Scientist: This site mixes acidic side chains with exposed hydrophobic ones, so a binder has to cover greasy patches without stranding the charges beside them. The target is a bacterial DUF3791 domain-containing protein: MNANPILLQKKYARVIEAFAQKAGLTLDNALDYFYHSEVYRLVREGVSDMHCMSDAYLADELMEEYQNG

The starting binder is an antibody Fv: VH: QVKLVESGGGVVQPGRSLRLSCEASGFTYRPYFTHWVRQAPGKGLEWVAVIDYKGTKKYYADSVKGRFTISRDNSKNTVFMQMDSLRAEDTAVYYCHRLLSTGEGVFDYWGQGTLVTVSS VL: DIQMTQSPSTLSASVGDRVTITCRASQSIDNYLAWYQQKAGKAPKLLIYKADELLSGVPSRFSGSGSETDFTLTISSLQPDDVATYYCQQTYPIPRTFGQGTKVEIK

Computed backbone of the complex, before any changes:
Amino acid sequence: MNANPILLQKKYARVIEAFAQKAGLTLDNALDYFYHSEVYRLVREGVSDMHCMSDAYLADELMEEYQNG
Amino acid sequence: QVKLVESGGGVVQPGRSLRLSCEASGFTYRPYFTHWVRQAPGKGLEWVAVIDYKGTKKYYADSVKGRFTISRDNSKNTVFMQMDSLRAEDTAVYYCHRLLSTGEGVFDYWGQGTLVTVSS
Amino acid sequence: DIQMTQSPSTLSASVGDRVTITCRASQSIDNYLAWYQQKAGKAPKLLIYKADELLSGVPSRFSGSGSETDFTLTISSLQPDDVATYYCQQTYPIPRTFGQGTKVEIK
Repeated sequence: MNANPILLQKKYARVIEAFAQKAGLTLDNALDYFYHSEVYRLVREGVSDMHCMSDAYLADELMEEYQNG
Repeated sequence: QVKLVESGGGVVQPGRSLRLSCEASGFTYRPYFTHWVRQAPGKGLEWVAVIDYKGTKKYYADSVKGRFTISRDNSKNTVFMQMDSLRAEDTAVYYCHRLLSTGEGVFDYWGQGTLVTVSS
Repeated sequence: DIQMTQSPSTLSASVGDRVTITCRASQSIDNYLAWYQQKAGKAPKLLIYKADELLSGVPSRFSGSGSETDFTLTISSLQPDDVATYYCQQTYPIPRTFGQGTKVEIK
């Protein structure tokens, strides 16, 4: 069905942490932003190739969304 | 209207080069990735390459690594594929393909294809 | 690279028949599996992504199932419009790989 939930949760945590560091946000605020973001939607949906990208790539995309939004 | 148009196909001898173009128009959502997929006459689909919208991530099938180079020029809304050291087995219709995930759904877009024939 | 093996290579059935096409991955791809339809002389068209998600506009007689390594495309009642070649594609990881295709014909 889906990727291993624990591994996926660990990936999301790493992306959120990297994003928080880049954006100067608390982990709580970064977590809230991530789960409402277009980046999260694309990764969760698994159709747009975003789900294949590294933690660093996703954090950069999330930062770009944050700066433009 | 959303459209992808391939061009640059033709007939060439083995060892020569061609450059394919995929020109995009009408996209209002960001297409994060653009793929090349080829199909030899009477054969199945073969994924060839992908590039992200920034041009910073590029991946290739093993069959073309070192010979093909994907690139993009965002000012022209165009993705390119430079095909060097062409071989007979590269003969195929080459499609560019995008898969968009929007708030309204998932949509796939293909060009009409451009034929590359590599023969003596 | 992940190999995708489709079965059968050619399938001939009557209008109204239930048709199944299988696709096996050489290693687990979770549910990252897409199905494409290609009619003669046309570009392929995506039918199903993530193993079982139908694209908008795809007839409900199409369905997908499976996970890990074994996947199935089902046409519940074959119609003349369904004459085509069907391809599976794994969509994680890169490089993407297609199955060799299944040609569906009407008897």

Colleague: Every structure and outcome here is computed, and none comes from an experiment. H: and L: mark the binder's heavy and light chains, and target residues have no prefix. Numbering is sequential along each chain and follows no antibody scheme.

Scientist: Does the binder bind better with L:Y92K and L:R96K in CDR-L3?

Colleague: Yes, it is predicted to, and this variant becomes the current lead. L:Y92 rests against H51 and C52, which its replacement only grazes, while L:K96 keeps the arginine's salt bridge to D49. These contacts don't explain the gain.

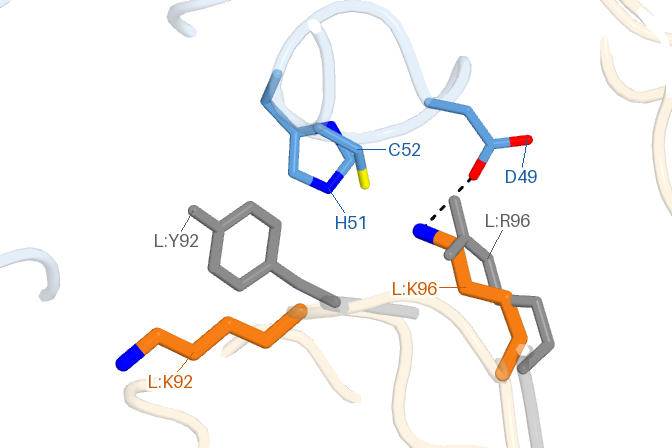
L:R96K and L:Y92K near D49, H51 and C52, with old side chains gray, new ones orange and target residues blue. Only one of the repeated predictions is pictured each time, with dashes for its possible hydrogen bonds; only those that persist from model to model count as bonds in the text.

Scientist: Is the current lead improved by H:L99K in CDR-H3, with L:K92N?

Colleague: It appears not; predicted binding worsens sharply. H:L99 normally sits against V47, and L:K92 skims H51 and C52. The variant has no reliable pose, so I can only infer that a charge suits the valine poorly.

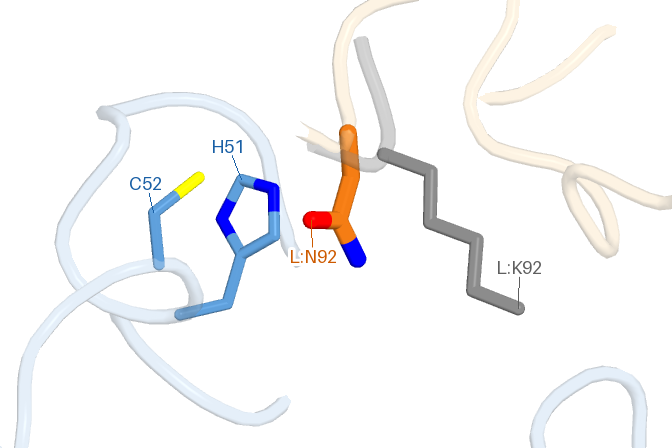
L:K92N near H51 and C52, superimposed on the earlier design's pose.

Scientist: How do L:D30S in CDR-L1 and L:I94F in CDR-L3 change affinity?

Colleague: They probably leave predicted affinity unchanged. The serine gives up packing on A3 and just brushes M1 and N2, while the phenylalanine meets D49 where isoleucine meets C52. Contacts move without evident profit, so the current lead stays.

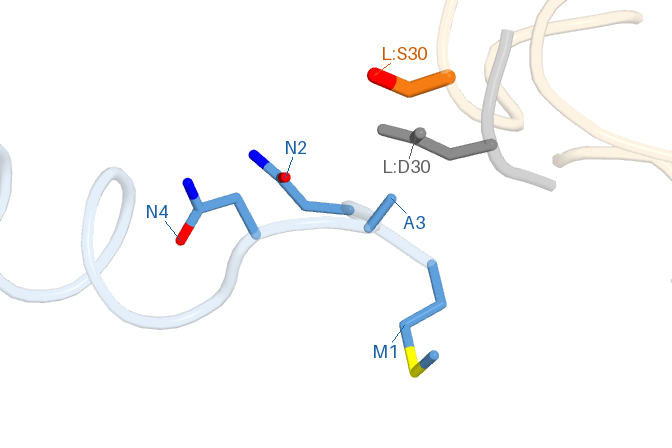
L:D30S beside target residues M1 to N4.

Scientist: Is binding stronger with L:D30K and L:N31H?

Colleague: No, it is predicted to be far weaker. The original pair lies against A3 and N2. The lysine hardly reaches N4 and the histidine finds no lasting partner, which suggests a loosened hold on the target's N-terminus.

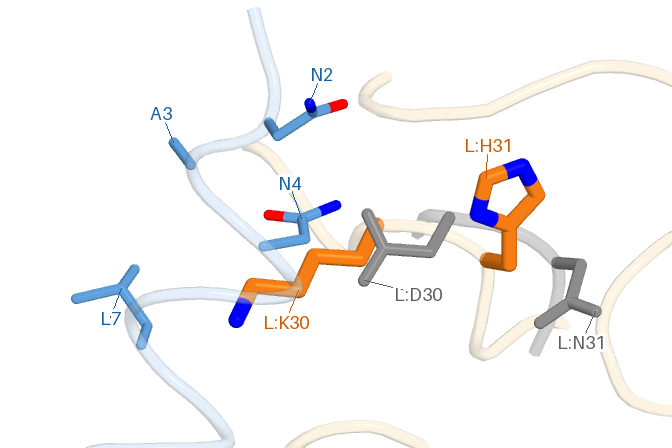
L:D30K and L:N31H with N2, A3, N4 and L7.

Scientist: Do H:S101G in CDR-H3 and L:Y32R in CDR-L1 improve the binder?

Colleague: Apparently not; modelled binding is much worse. Glycine loses the serine's hydrogen bonds to R41 and E45. Arginine bonds to the backbone of E45 but gives up the tyrosine's packing on A3, G46 and H51. Either loss could matter.

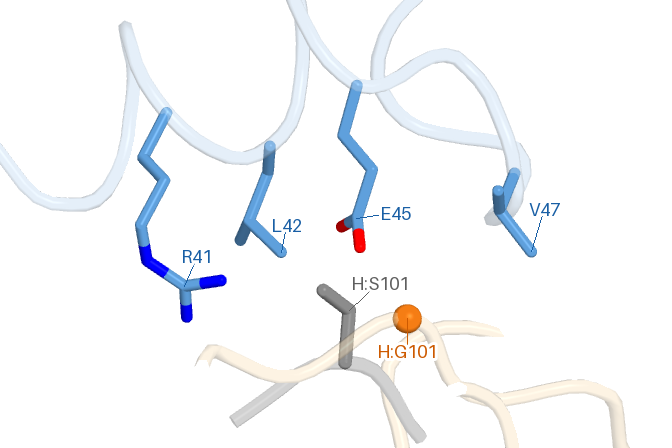
H:S101G among R41, L42, E45 and V47.

Scientist: What do H:L99R and H:T102S, both in CDR-H3, do to affinity?

Colleague: They lower predicted affinity greatly. In the current lead, H:L99 covers V47 and the backbone of H:T102 bonds to R41. The variant can't be placed with confidence, though it again replaces a hydrophobic contact residue with a charged one.

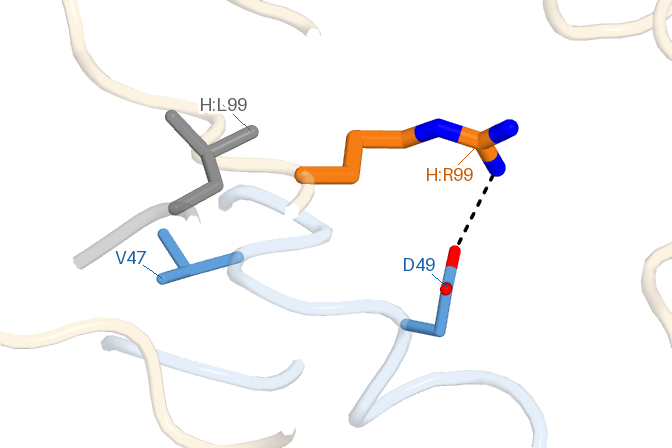
H:L99R near V47 and D49.

Scientist: Does H:L99R give better binding alongside H:Y53R in CDR-H2?

Colleague: No, the prediction is far worse than for the current lead. H:R53 trades hydrogen bonds to E61 and E64 for a salt bridge to E61. H:R99 still touches V47, but light-chain contacts with N2, A3 and R44 disappear, so perhaps the longer side chains disturb the wider fit.

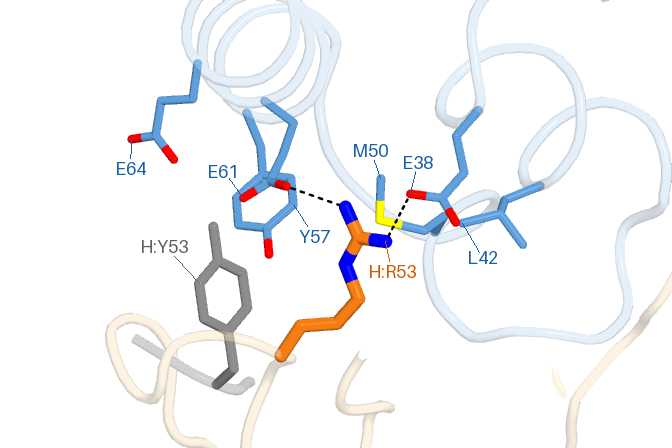
H:Y53R with nearby target residues, including Y57, E61 and E64.

Scientist: Is the binder improved by H:D52N in CDR-H2 and the framework swap L:Y49H?

Colleague: It seems not; computed binding falls steeply. H:D52 ordinarily hydrogen-bonds to Y57, and L:Y49 lies against V47. An amide is a weaker acceptor than a carboxylate, and histidine offers less hydrophobic surface, but without a trustworthy pose those explanations are conjecture.

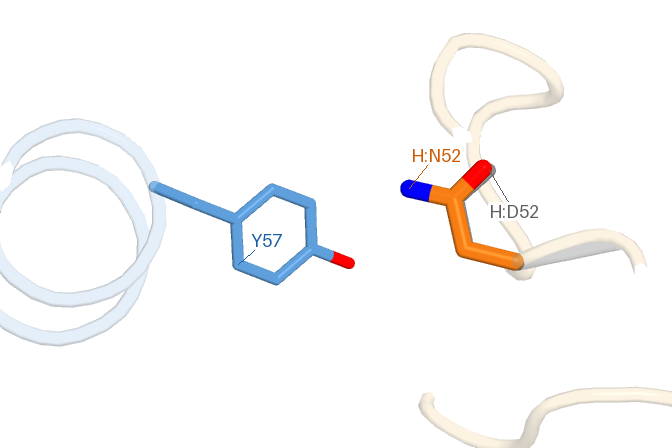
H:D52N beside Y57, overlaid on the earlier design's pose.

Scientist: How does affinity respond to H:F33N in CDR-H1, with H:S101H?

Colleague: It is expected to drop a long way. H:F33 spans S48, D49, M50 and M53, and H:S101 bonds to R41 and E45. No dependable pose emerges. Asparagine may be too small and polar for the methionines, or histidine too bulky for the serine's place.

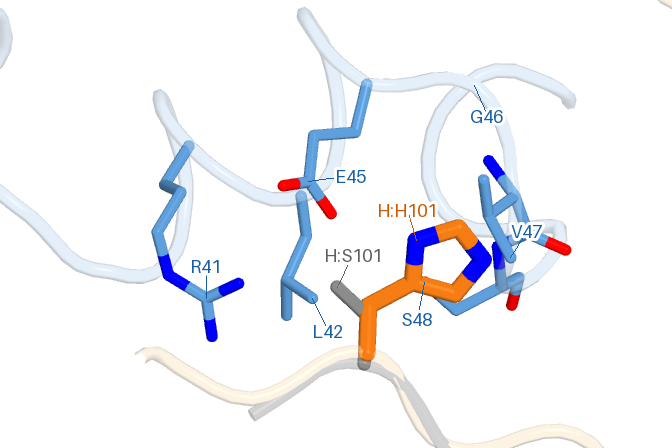
H:S101H near R41, E45 and V47, placed on the earlier design's pose.

Scientist: Does it bind better with H:G103R in CDR-H3, together with L:I94F?

Colleague: Yes, better in the prediction, and both swaps join the current lead. Where glycine scarcely meets R41, arginine lies against it, despite their like charges, and forms a salt bridge with E38. L:F94 adds D49 to the contact with C52, while H:T102 loses its bond to R41. The phenylalanine's earlier neutral showing hints that the arginine matters, but neither swap appears alone.

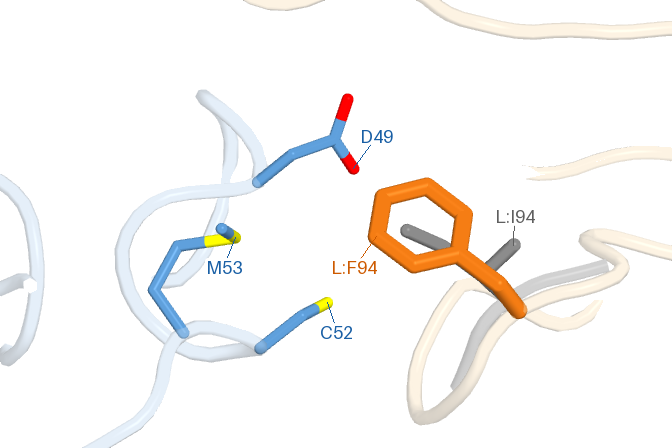
L:I94F with D49, C52 and M53.

Scientist: Are H:P31I in CDR-H1 and H:Y53H an improvement?

Colleague: It appears so; predicted binding strengthens, making this the current lead. Proline has no steady contact, whereas isoleucine reaches L42 and M50, a plausible hydrophobic match. Histidine keeps the hydrogen bond to E61 but not to E64, and H:R30 gains a salt bridge to E65.

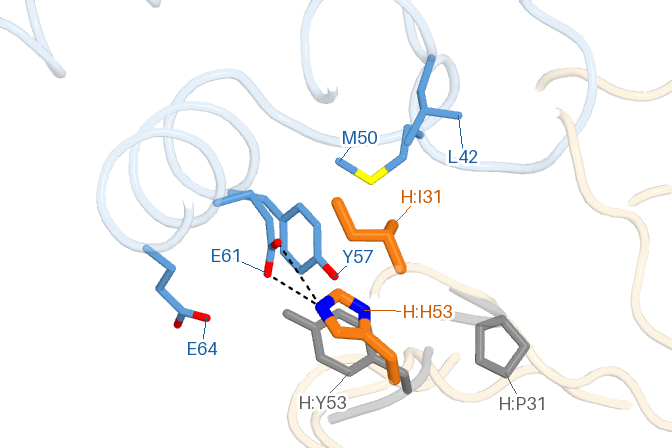
H:Y53H and H:P31I with L42, M50, Y57, E61 and E64.

Scientist: How do H:K57Q in CDR-H2 and L:N31D affect affinity?

Colleague: Computed affinity stays about the same, so neither is kept. Glutamine rests on M53 and Y57 just as lysine does, suggesting that packing matters more than charge there. The aspartate touches M1 instead of bonding to its backbone.

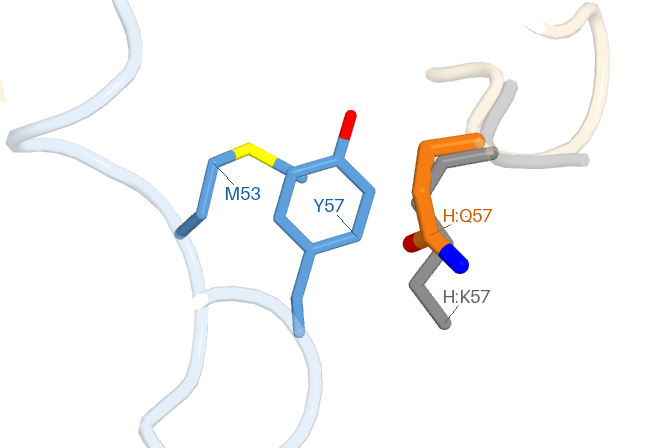
H:K57Q beside M53 and Y57.

Scientist: Is binding better with the reversal H:H53Y, plus H:S101G?

Colleague: No, it is modelled as worse. Tyrosine regains E64, and glycine preserves the backbone bond to R41. The cost may lie elsewhere, since H:R30 loses E65, H:F33 loses Y57 and L:K92 loses H51.

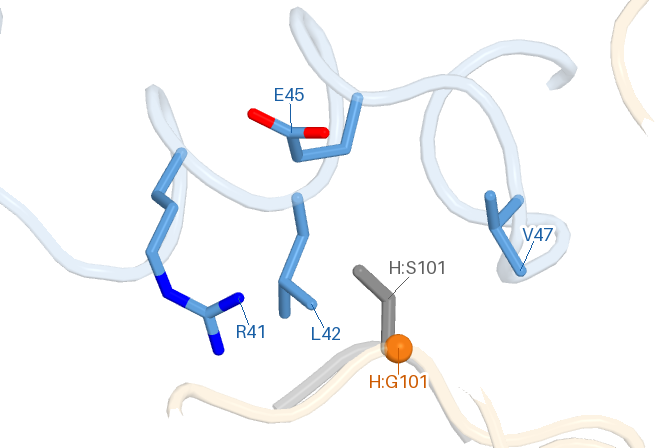
H:S101G near R41, L42, E45 and V47.

Scientist: Does the current lead benefit from H:K54R in CDR-H2 and L:K96E?

Colleague: It appears not; predicted binding worsens. H:K54 bridges both E61 and E64, but arginine bridges only E61. Glutamate replaces the salt bridge to D49 with a like charge and drops the bond to the backbone of S48. Repulsion is a likely contributor.

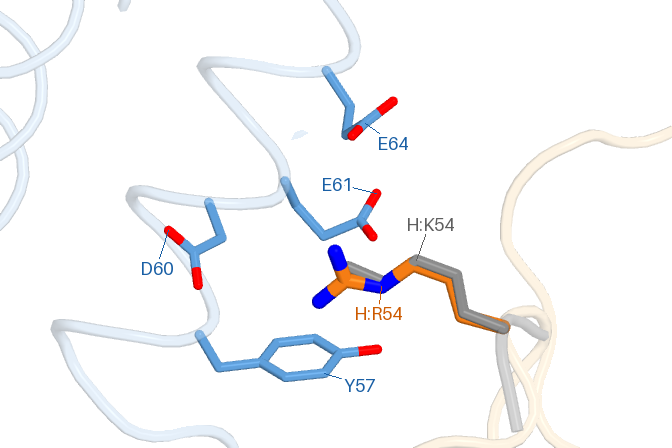
H:K54R with Y57, D60, E61 and E64.

Scientist: What happens to affinity with H:F33V and L:N31D?

Colleague: It is predicted to fall. Valine keeps D49 but loses the ring's contacts with M50, M53 and Y57, while L:D31 shifts from M1 to N2. Since L:N31D also occurs in a neutral variant, I suspect the missing ring.

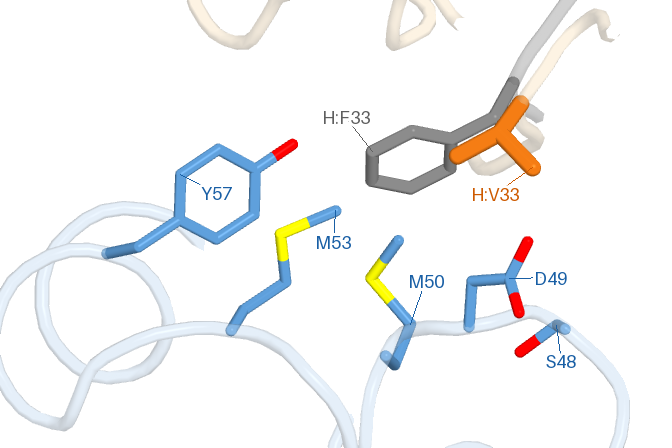
H:F33V among S48, D49, M50, M53 and Y57.

Scientist: Does the binder hold the target better with H:L99F and L:Y32H?

Colleague: No, far worse by prediction. Phenylalanine still meets V47, and histidine keeps G46 and H51 while losing A3. CDR-L3 also loses contacts with S48, H51 and C52. A bulkier residue at H:99 may shift the fit, though the histidine could equally be responsible.

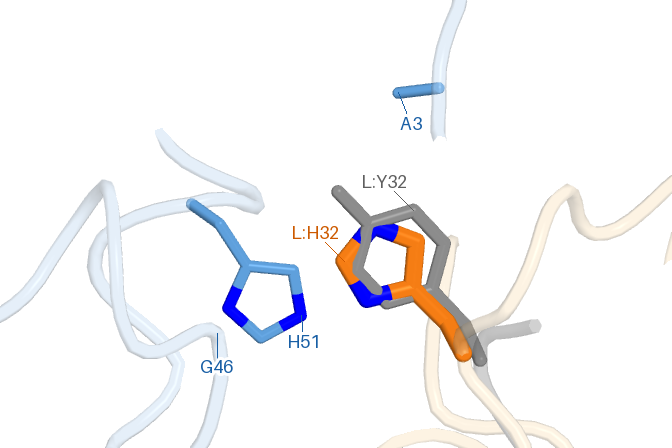
L:Y32H beside A3, G46 and H51.

Scientist: Is the binder improved by H:T102L and L:Y32F?

Colleague: It appears not; expected binding hardly changes. Both threonine and leucine only graze R41. Phenylalanine loses A3 but retains G46 and H51, suggesting that the tyrosine's hydroxyl is dispensable.

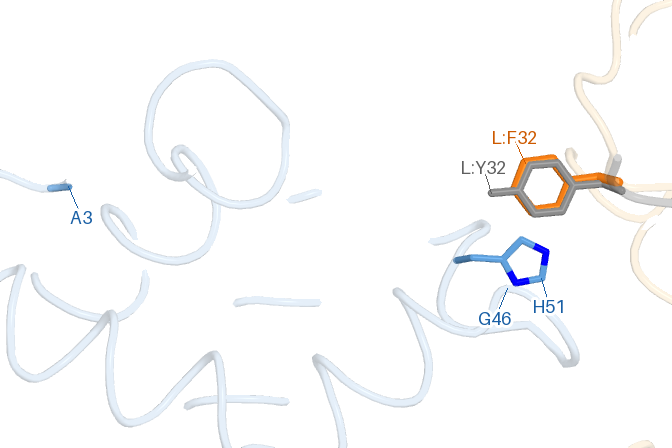
L:Y32F beside A3, G46 and H51.

Scientist: Which design comes out best overall?

Colleague: The one carrying H:P31I, H:Y53H, H:G103R, L:Y92K, L:I94F and L:R96K. Its interface is confidently modelled, and it is predicted to bind far better than the start: VH: QVKLVESGGGVVQPGRSLRLSCEASGFTYRIYFTHWVRQAPGKGLEWVAVIDHKGTKKYYADSVKGRFTISRDNSKNTVFMQMDSLRAEDTAVYYCHRLLSTREGVFDYWGQGTLVTVSS VL: DIQMTQSPSTLSASVGDRVTITCRASQSIDNYLAWYQQKAGKAPKLLIYKADELLSGVPSRFSGSGSETDFTLTISSLQPDDVATYYCQQTKPFPKTFGQGTKVEIK

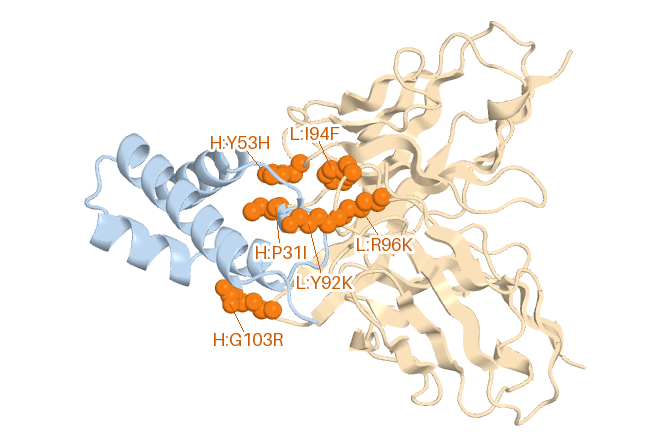
The final complex, with the target pale blue, the binder pale orange and side chains that differ from the start as orange spheres.

Scientist: So what does this target want from a binder?

Colleague: The predictions favor hydrophobic cover for its greasy patches: leucine at H:99 and tyrosine at L:49 against V47, phenylalanine at H:33 across M50, M53 and Y57, and isoleucine at H:31 on L42 and M50. Either tyrosine or phenylalanine suits L:32, over G46 and H51.

Around those, they favor positive partners for the acids, with L:K96 at D49, H:R103 at E38, and H:K54 and H:R30 along E61, E64 and E65. Compact polar residues supply hydrogen bonds, from H:D52 to Y57, H:H53 to E61 and H:S101 to R41.

They disfavor charge or extra bulk at H:99, a small side chain at H:33, an acid facing D49, and changes that release the target's N-terminus. Because the swaps come in pairs, each preference for a single position remains an inference.